# Side-chain replacements in a nanobody against a staphylococcal 4'-phosphopantetheinyl transferase

The target was a 4'-phosphopantetheinyl transferase family protein from Staphylococcus.

Target sequence: MIYKINKISNVESFNPIKILIDLLKGYSSIVIILTEKIELNESDYKLLTREQVQHIKNIAVLSDKVNYLISHSVINIFYCKLMNCSIDELDYYYNPYGKPYITNKGNIKFNISHTTGCSVIAFSYANIGVDIENTERKIEFENIVNYHFSNFEKNYINSEVIKFFEVWVAKEAYLKCKGYGLLKGLKNAKINVIKSNYFEIINDNKYTNHIIKIEYIYSRFVIGITTEEIKDE

Starting nanobody, numbered sequentially along the chain: QVQLQESGGGLVQAGGSLRLSCAASGTIIRILDIGWYRQAPGKQREWVAGIDKAGDTDYADFVKGRFTISRDNAKNTVFLQMNSLKPEDTAVYYCNRFDLGGLDVDGPWGKGTQVTVSS

Predicted starting complex, target first:
């Protein structure tokens, strides 16, 4: 699994050609968007589909609204460039768990994740999953660990919230890569630690060779990134 | 802000039934993973049952076969049907998101709904 990280702080600095170059060179392309200082401007809604405009109006929390606007603007710019089409022509569809897809000639896949102050978008020819969390969140994780994590994962976490975030984003990135739901997926997405910031998934005591990379960004965000190659058969 | 409100609790004899409701406002329940939790006096809050965005369900072993979780998107509500109630099921029942949003310390735990099962 190889990837390039592209950091931007606004939509205007996003270059869809950079993404295409990364993909042509055999990399997955990861776009990290620092959204905490972005102010909402309704004129920016022009970069959204009609359905997305209706959806964003129903988002109550401002930080979530900014994340939604910026991430979907970047996705729409990229796929409109790829397909040489208008935003209204993008063919979004969703799996039962709400994961978005876009029909496209390049068969380029994407995945998105948000946390307070930051969004991440991943583009790849492979199946790809990405998850981001703000490590400054105050959370109570003991219940979910006790009921839904393995004994190994519980011991690795050892009541340390940072290690919980690592395991969480790894599981989420994997599940999103597979297009699975969280509820039953937590039981099936068992994490093993290979080395610092490298995890793997174990299914039914079998190693899957499914590697998840952990990235720390701006000292406050943790990202899980994983890919799965598509077999031609 | 997402608000989840519990209702439907009460006093019931052992072997009886209750149906709890988790009504959402400020969002659409279909796009959430929802869990029911319970907390008895002097005990930690424990997960009881969950339903995800796709409609898949799961249950804690101590309620499996007795409780059924369901979602009605038209009513924007998740239900917990509790049958064959035991005195050990006496607790305050809460609904919340089954993701990190539901784990925030300052996140919106509702007041819950009291279930009391008499022997």
């Amino acid at each position: 699994m190889i990837y390039k990280i592209n950091k931007i702080s606004n939509v205007e600095s996003f270059n869809p050609i950079k993404i295409l170059i990364d993909l042509l060179k055999g990399y997955s392309s990861i776009v990290i968007i620092l959204t905490e200082k972005i102010e909402l401007n309704e004129s920016d809604y022009k970069l959204l589909t009609r359905e997305q405009v209706q959806h964003i109006k129903n988002i109550a929390v401002l930080s979530d609204k900014v994340n939604y606007l910026i991430s979907h603007s970047v996705i729409n710019i990229f796929y409109c460039k790829l397909m040489n089409c208008s935003i209204d022509e993008l063919d979004y569809y969703y799996n039962p768990y709400g994961k978005p897809y876009i029909t496209n000639k390049g068969n380029i896949k994407f995945n998105i994740s948000h946390t307070t102050g930051c969004s991440v978008i991943a583009f790849s020819y492979a199946n790809i999953g990405v998850d981001i969390e703000n490590t400054e969140r105050k959370i109570e994780f003991e219940n979910i660990v006790n009921y839904h994590f393995s004994n190994f994962e519980k011991n690795y976490i050892n009541s340390e919230v940072i290690k919980f975030f690592e395991v969480w984003v790894a599981k989420e990135a994997y599940l999103k890569c597979k297009g699975y739901g969280l509820l039953k997926g937590l039981k099936n997405a068992k994490i093993n630690v290979i080395k610092s910031n490298y995890f793997e998934i174990i299914n039914d005591n079998k190693y899957t060779n499914h590697i998840i990379k952990i990235e720390y960004i701006y000292s406050r965000f943790v990202i899980g990134i994983t890919t799965e190659e598509i077999k031609d058969e | 802000q997402v608000q989840l409100q519990e209702s439907g609790g009460g006093l019931v004899q052992a072997g009886g039934s209750l149906r709890l409701s988790c009504a959402a406002s400020g969002t659409i329940i279909r796009i959430l993973d929802i869990g029911w939790y319970r907390q008895a006096p002097g005990k930690q809050r424990e997960w009881v049952a969950g339903i995800d965005k796709a409609g898949d369900t799961d249950y804690a072993d101590f309620v499996k076969g007795r409780f059924t979780i369901s979602r009605d998107n038209a009513k924007n509500t998740v239900f917990l049907q509790m049958n064959s109630l035991k005195p050990e099921d006496t607790a305050v029942y809460y609904c919340n998101r089954f993701d990190l949003g539901g784990l925030d310390v300052d996140g919106p735990w509702g007041k819950g709904t009291q279930v009391t099962v008499s022997s």

All structures and binding outcomes described here were predicted by computation, not measured.

## Step 1: A54Y and F98L

Two binder residues were replaced together. A54, in CDR2, had rested against the target loop residues P96 and Y97, while F98, in CDR3, had contacted I144, H148, L182, L183 and L186 on the target's helices.

The modelled interaction became much weaker, and the starting sequence remained the working design. The variant could not be placed on the target with confidence. Tyrosine may have crowded the loop, or leucine may have underfilled the largely hydrophobic helical patch, but this step could not separate the two.

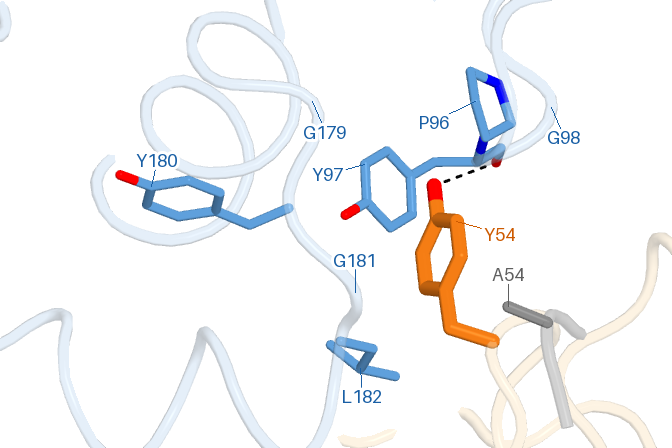
A54Y is shown with the old side chain in gray, the new one in orange and target residues, including P96 and Y97, in blue. Dashes in these pictures mark polar contacts in a single prediction; only those that persist from model to model count as bonds in the text.

## Step 2: D58A

The binder's D58, in CDR2, had formed a salt bridge with target K187 and touched L183.

Its replacement with alanine was predicted to diminish binding sharply and was discarded. No reliable binding geometry emerged. Alanine cannot pair with a lysine, so the loss of the salt bridge was the likely cause.

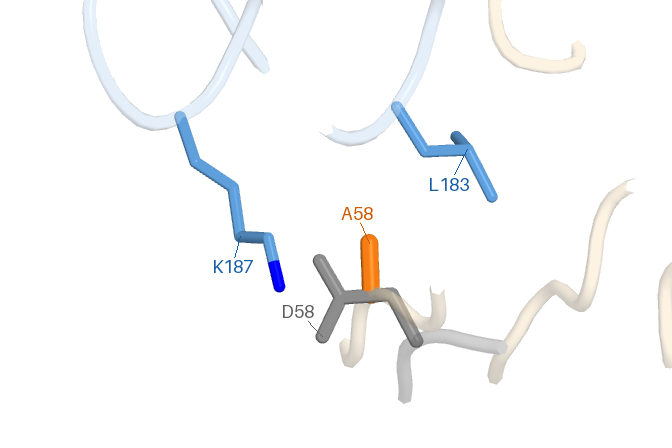
D58A is shown beside target residues L183 and K187.

## Step 3: V105I

In CDR3, V105 had lain along the target loop K138, I139 and E140, with a backbone-to-backbone hydrogen bond to K138.

Isoleucine was predicted to be harmless but offered no gain, so the working design kept valine. The new residue made the same contacts, suggesting that its extra methyl group was accommodated without finding anything useful to cover.

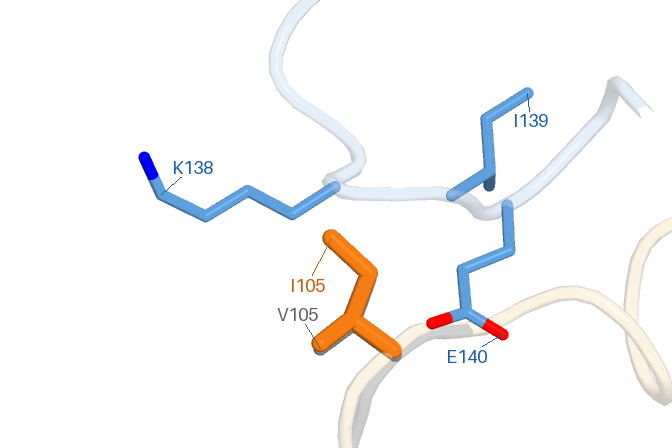
V105I is shown along target residues K138, I139 and E140.

## Step 4: I28A

The binder's I28, in CDR1, had made no consistent contact with the target.

With alanine there, the modelled interaction became stronger, and I28A entered the working design. A28 also stayed clear of the target, and elsewhere the binder's L100 lost its contact with target F165. The contacts did not explain the gain, which may have reflected an indirect effect on the nanobody's loops.

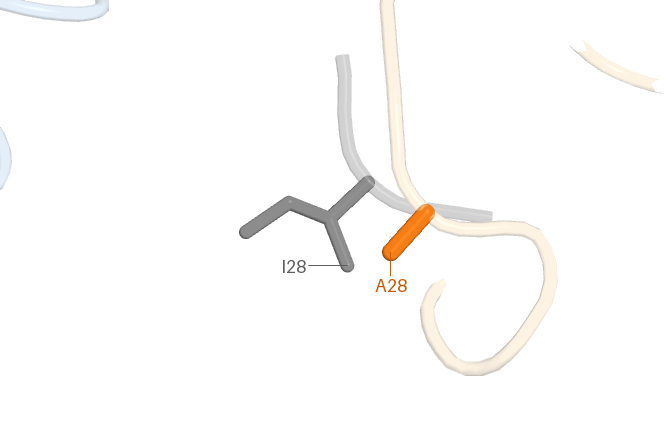
I28A is shown with no target residue close enough to be drawn.

## Step 5: L103R

In the working design, L103 of CDR3 had packed against target I139, I144 and F164, and its backbone had hydrogen-bonded to that of E140.

The arginine variant was expected to be a stronger binder and was carried forward. R103 preserved the backbone bond and lay against E140 and I144, giving up I139 and F164. The binder's L100 now reached target I139 and F165, and framework Y37 reached N143. Arginine's long aliphatic stem may have stood in for leucine while neighbouring residues adjusted; no salt bridge to E140 was seen.

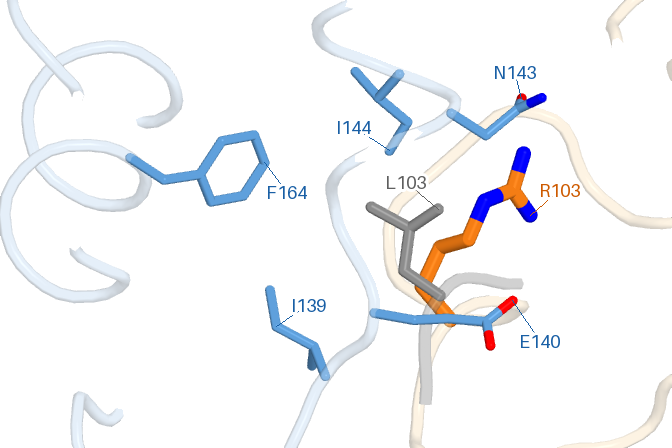
L103R is shown among target residues I139, E140, N143, I144 and F164.

## Step 6: R103L and G107A

This step restored leucine at position 103 and placed alanine at 107, also in CDR3. R103 had touched target E140 and I144 and bonded to the E140 backbone, whereas G107 had had no lasting target contact.

Together the replacements were predicted to boost binding, and both were adopted. L103 recovered I139 and F164, and the binder's F98 regained I144. Binder L100 exchanged its hydrogen bond to target R137 for a packing contact and lost I139, while Y37 left N143.

The new working design differed from that of step 4 only by G107A, which pointed to the alanine as the source of the gain over that design. A107 made no consistent target contact, so it may have acted by making CDR3 less flexible than glycine did.

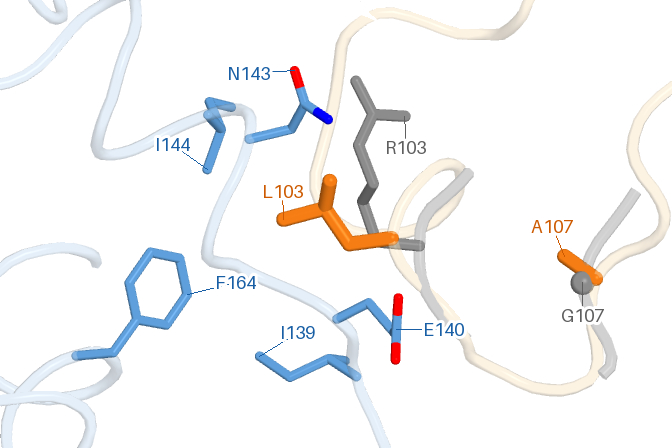
R103L and G107A are shown with target residues I139, E140, N143, I144 and F164.

## Step 7: D104F

The binder's D104, in CDR3, had formed a salt bridge with the target loop residue R137.

Phenylalanine was predicted to be very harmful and was not retained. The complex no longer had a dependable predicted arrangement. The replacement removed a negative charge and added a bulky ring, and either could have been responsible.

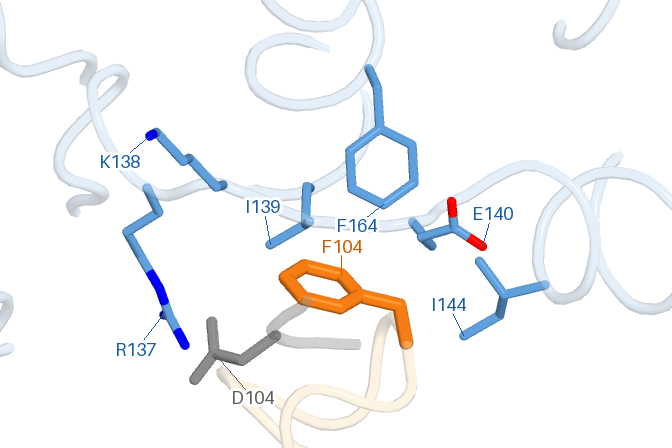
D104F, laid onto the earlier design's pose, is shown near target residues R137, K138, I139 and E140.

## Step 8: F98L

F98L was next tested alone. The phenylalanine had spanned target I144, H148, L182, L183 and L186.

The variant was expected to be a far weaker binder, so F98 stayed. Leucine reached only L183. CDR2 contacts also shifted, with binder D56 losing its hydrogen bond to target Y97 and binder D52 gaining one to the L183 backbone. The broad aromatic ring appeared necessary to bridge the patch. This replacement could have accounted for the result of step 1, leaving the effect of A54Y unknown.

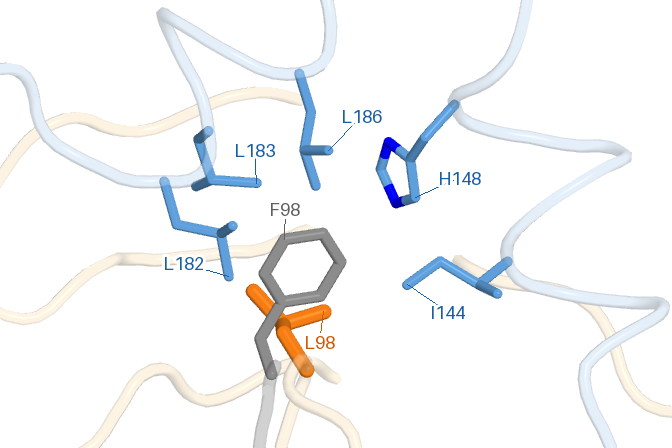
F98L is shown facing target residues I144, H148, L182, L183 and L186.

## Step 9: L100W

In CDR3, L100 had sat among target E133, R137, F164 and W168.

Tryptophan made the modelled interaction much weaker, and the working design was unchanged. W100 itself added contacts with I139 and F165 and hydrogen bonds to E133 and R137. However, binder F98 lost target I144, and framework R45 lost its backbone hydrogen bond to N143. The larger ring probably fitted only by displacing the rest of the nanobody, so a richer local interface did not mean a better complex.

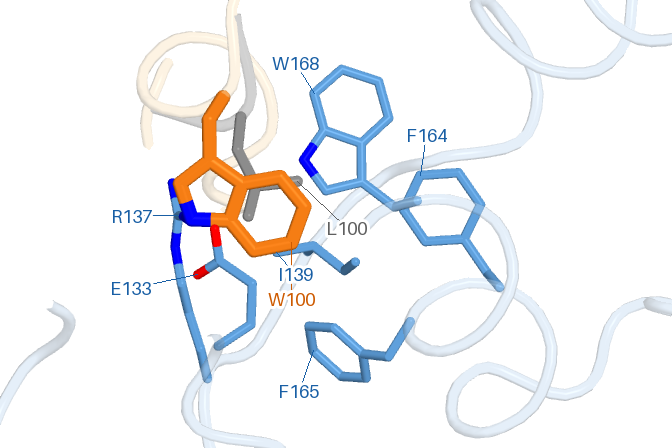
L100W is shown among target residues E133, R137, I139, F164, F165 and W168.

## Step 10: D104A

Binder D104, the salt-bridge partner of target R137, was replaced with alanine.

This was predicted to diminish binding greatly, and aspartate was kept. A104 only grazed K138 and I139, and the hydrogen bonds from binder R45 to target N143 and from binder D56 to target Y97 disappeared. Since small and large uncharged residues had both fared poorly here, the missing charge pair was the simplest explanation.

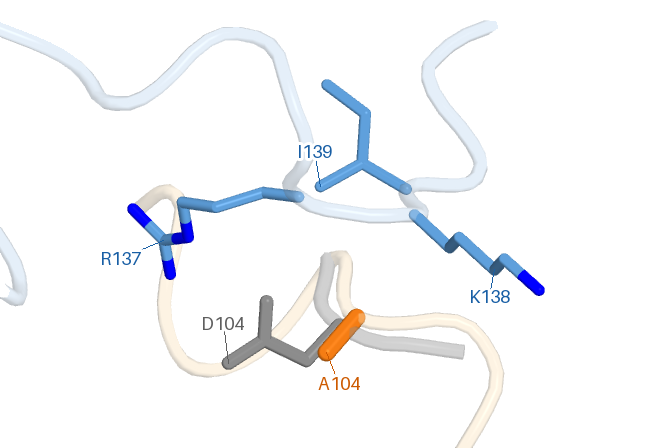
D104A is shown next to target residues R137, K138 and I139.

## Step 11: V105A

Binder V105, which had bonded to the backbone of target K138 and touched K138, I139 and E140, was shortened to alanine.

Predicted binding was essentially unchanged, and valine remained in the working design. A105 lost I139 but kept the other contacts. Together with V105I, this suggested that the position contributed mainly through its backbone.

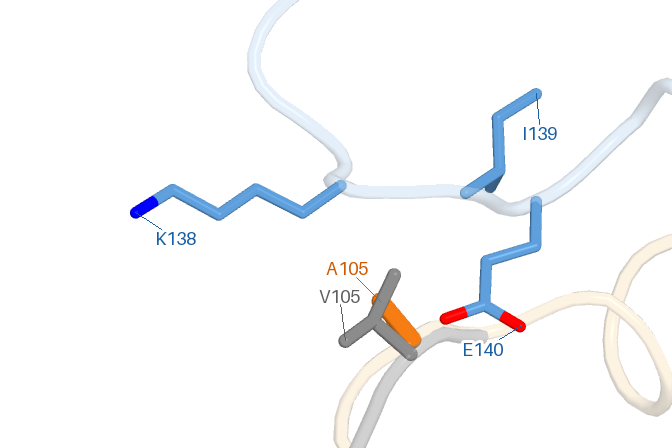
V105A is shown along target residues K138, I139 and E140.

## Step 12: D58W and L100E

These replacements affected CDR2 and CDR3 together. Binder D58 had paired with target K187 and touched L183 and K184, while binder L100 had contacted E133, R137, F164 and W168.

The combination was predicted to be severely harmful and was dropped. It yielded no trustworthy model of the complex. Tryptophan removed the charge that paired with K187, and glutamate would have put a negative charge near target E133 and the aromatic rings. Both were plausible causes, and neither was isolated.

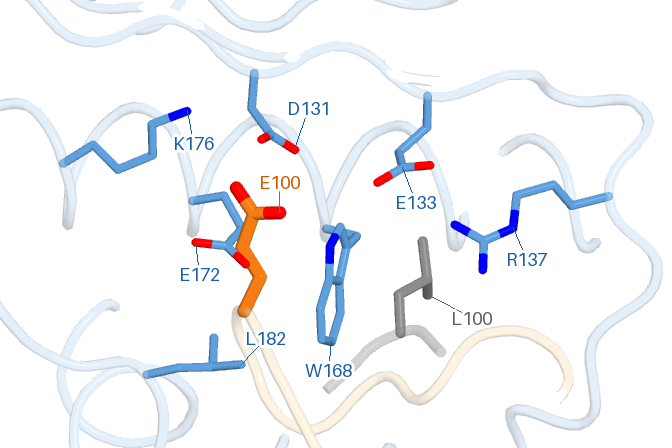
L100E, laid onto the earlier design's pose, is shown near target residues including D131, E133, R137, W168 and E172.

## Step 13: G50W

The binder's G50, in CDR2, had only brushed target L183.

The tryptophan variant was expected to be a much weaker binder and was set aside. W50 reached H148, L183 and L186, all already contacted by binder F98. Meanwhile, framework R45 lost its hydrogen bond to target N143, and framework E46 no longer packed against Y147. The ring may have wedged into an occupied space and pushed the framework away.

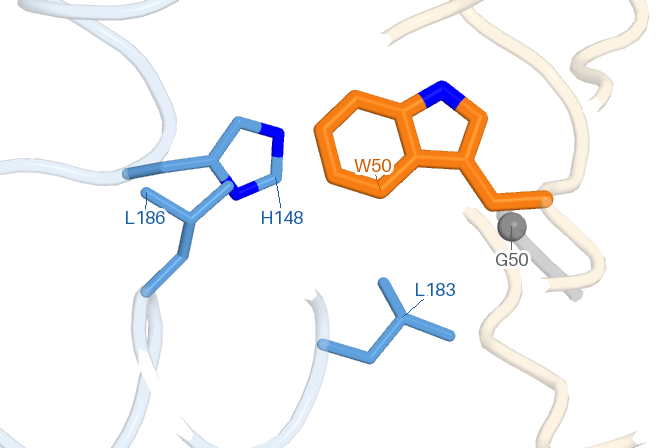
G50W is shown against target residues H148, L183 and L186.

## Step 14: G50V

The same glycine, in marginal contact with target L183, was replaced with the more modest valine.

Again the modelled interaction became far weaker, and G50 was retained. V50 packed against L183, but the same framework contacts were lost as with tryptophan, along with the bond between binder D56 and target Y97. The position seemed to have little room for a side chain, although a backbone preference for glycine was also possible.

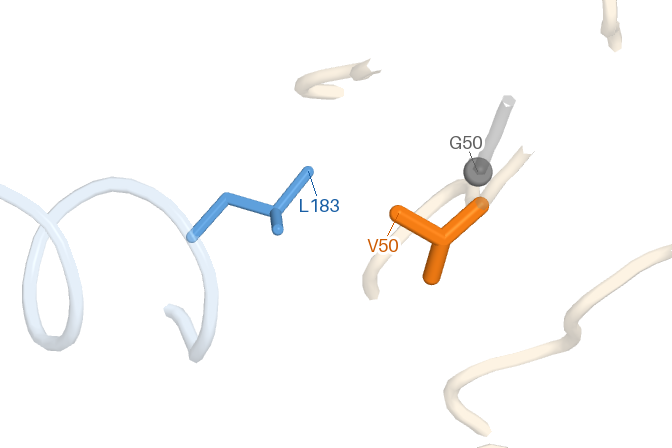
G50V is shown beside target residue L183.

## Step 15: L103V

Binder L103, which had contacted target I139, I144 and F164 and bonded to the E140 backbone, was changed to valine.

The replacement was predicted to diminish binding substantially and was not adopted. V103 kept the backbone bond but fell short of F164. Framework R45 switched its hydrogen bond from target N143 to Y147, and binder K53 lost Y97. Arginine had also lacked the F164 contact without a predicted penalty, so valine's short, β-branched shape was a likelier cause than that loss alone.

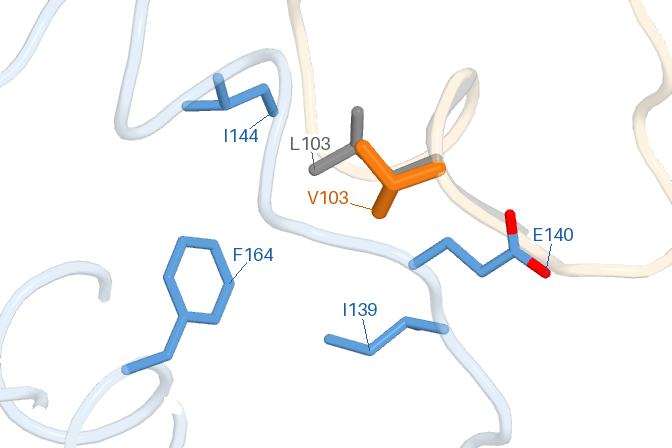
L103V is shown among target residues I139, E140, I144 and F164.

## Step 16: K53R

In CDR2, K53 had lain against target Y97.

Arginine left the modelled interaction about as strong as before, and lysine was kept. R53 made the same contact, consistent with either long, positively charged side chain being able to rest on the tyrosine ring.

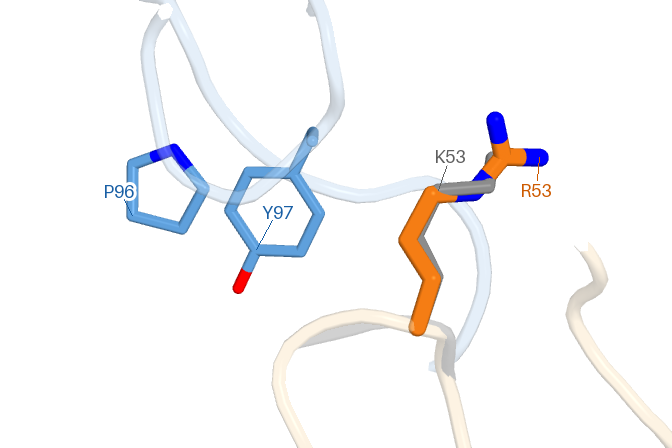
K53R is shown near target residues P96 and Y97.

## The resulting design

The best design overall was the one from step 6, which differed from the start by I28A and G107A. It was expected to be a far stronger binder than the starting nanobody, and its interface was modelled with confidence, although neither new residue made consistent contact with the target.

Final sequence: QVQLQESGGGLVQAGGSLRLSCAASGTAIRILDIGWYRQAPGKQREWVAGIDKAGDTDYADFVKGRFTISRDNAKNTVFLQMNSLKPEDTAVYYCNRFDLGGLDVDAPWGKGTQVTVSS

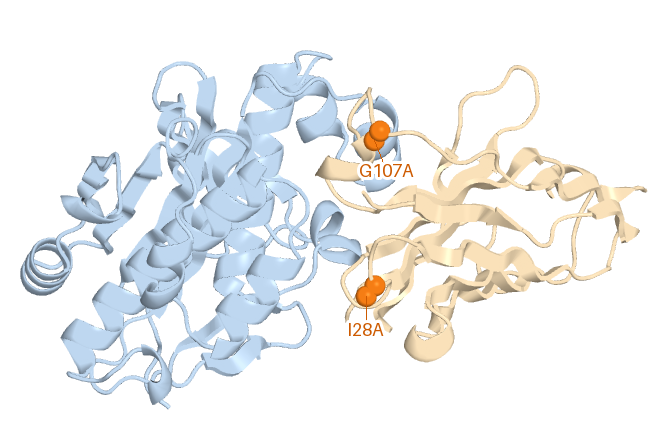
The whole final complex is shown with the target in pale blue, the binder in pale orange and the side chains that differ from the start as orange spheres.

## What the predictions favored against this target

The predictions favored a CDR3 with an aromatic ring at 98 across target I144, H148, L182, L183 and L186, and a medium-sized hydrophobic residue at 100 beside F164 and W168. Position 103 suited leucine or arginine, with its backbone bonded to target E140. Aspartate was favored at binder positions 58 and 104, opposite target K187 and R137.

Glycine at 50 appeared to preserve the seating of framework R45 and E46 on target N143 and Y147. Binder position 105, held by its backbone to target K138, accepted alanine, valine or isoleucine, and 53 accepted lysine or arginine against target Y97. Away from the contact surface, alanine was favored at 28 and 107.

The predictions argued against removing either salt bridge, shrinking the side chains at 98 or 103, and adding bulk at 50 or 100, where new local contacts came at the expense of the wider interface.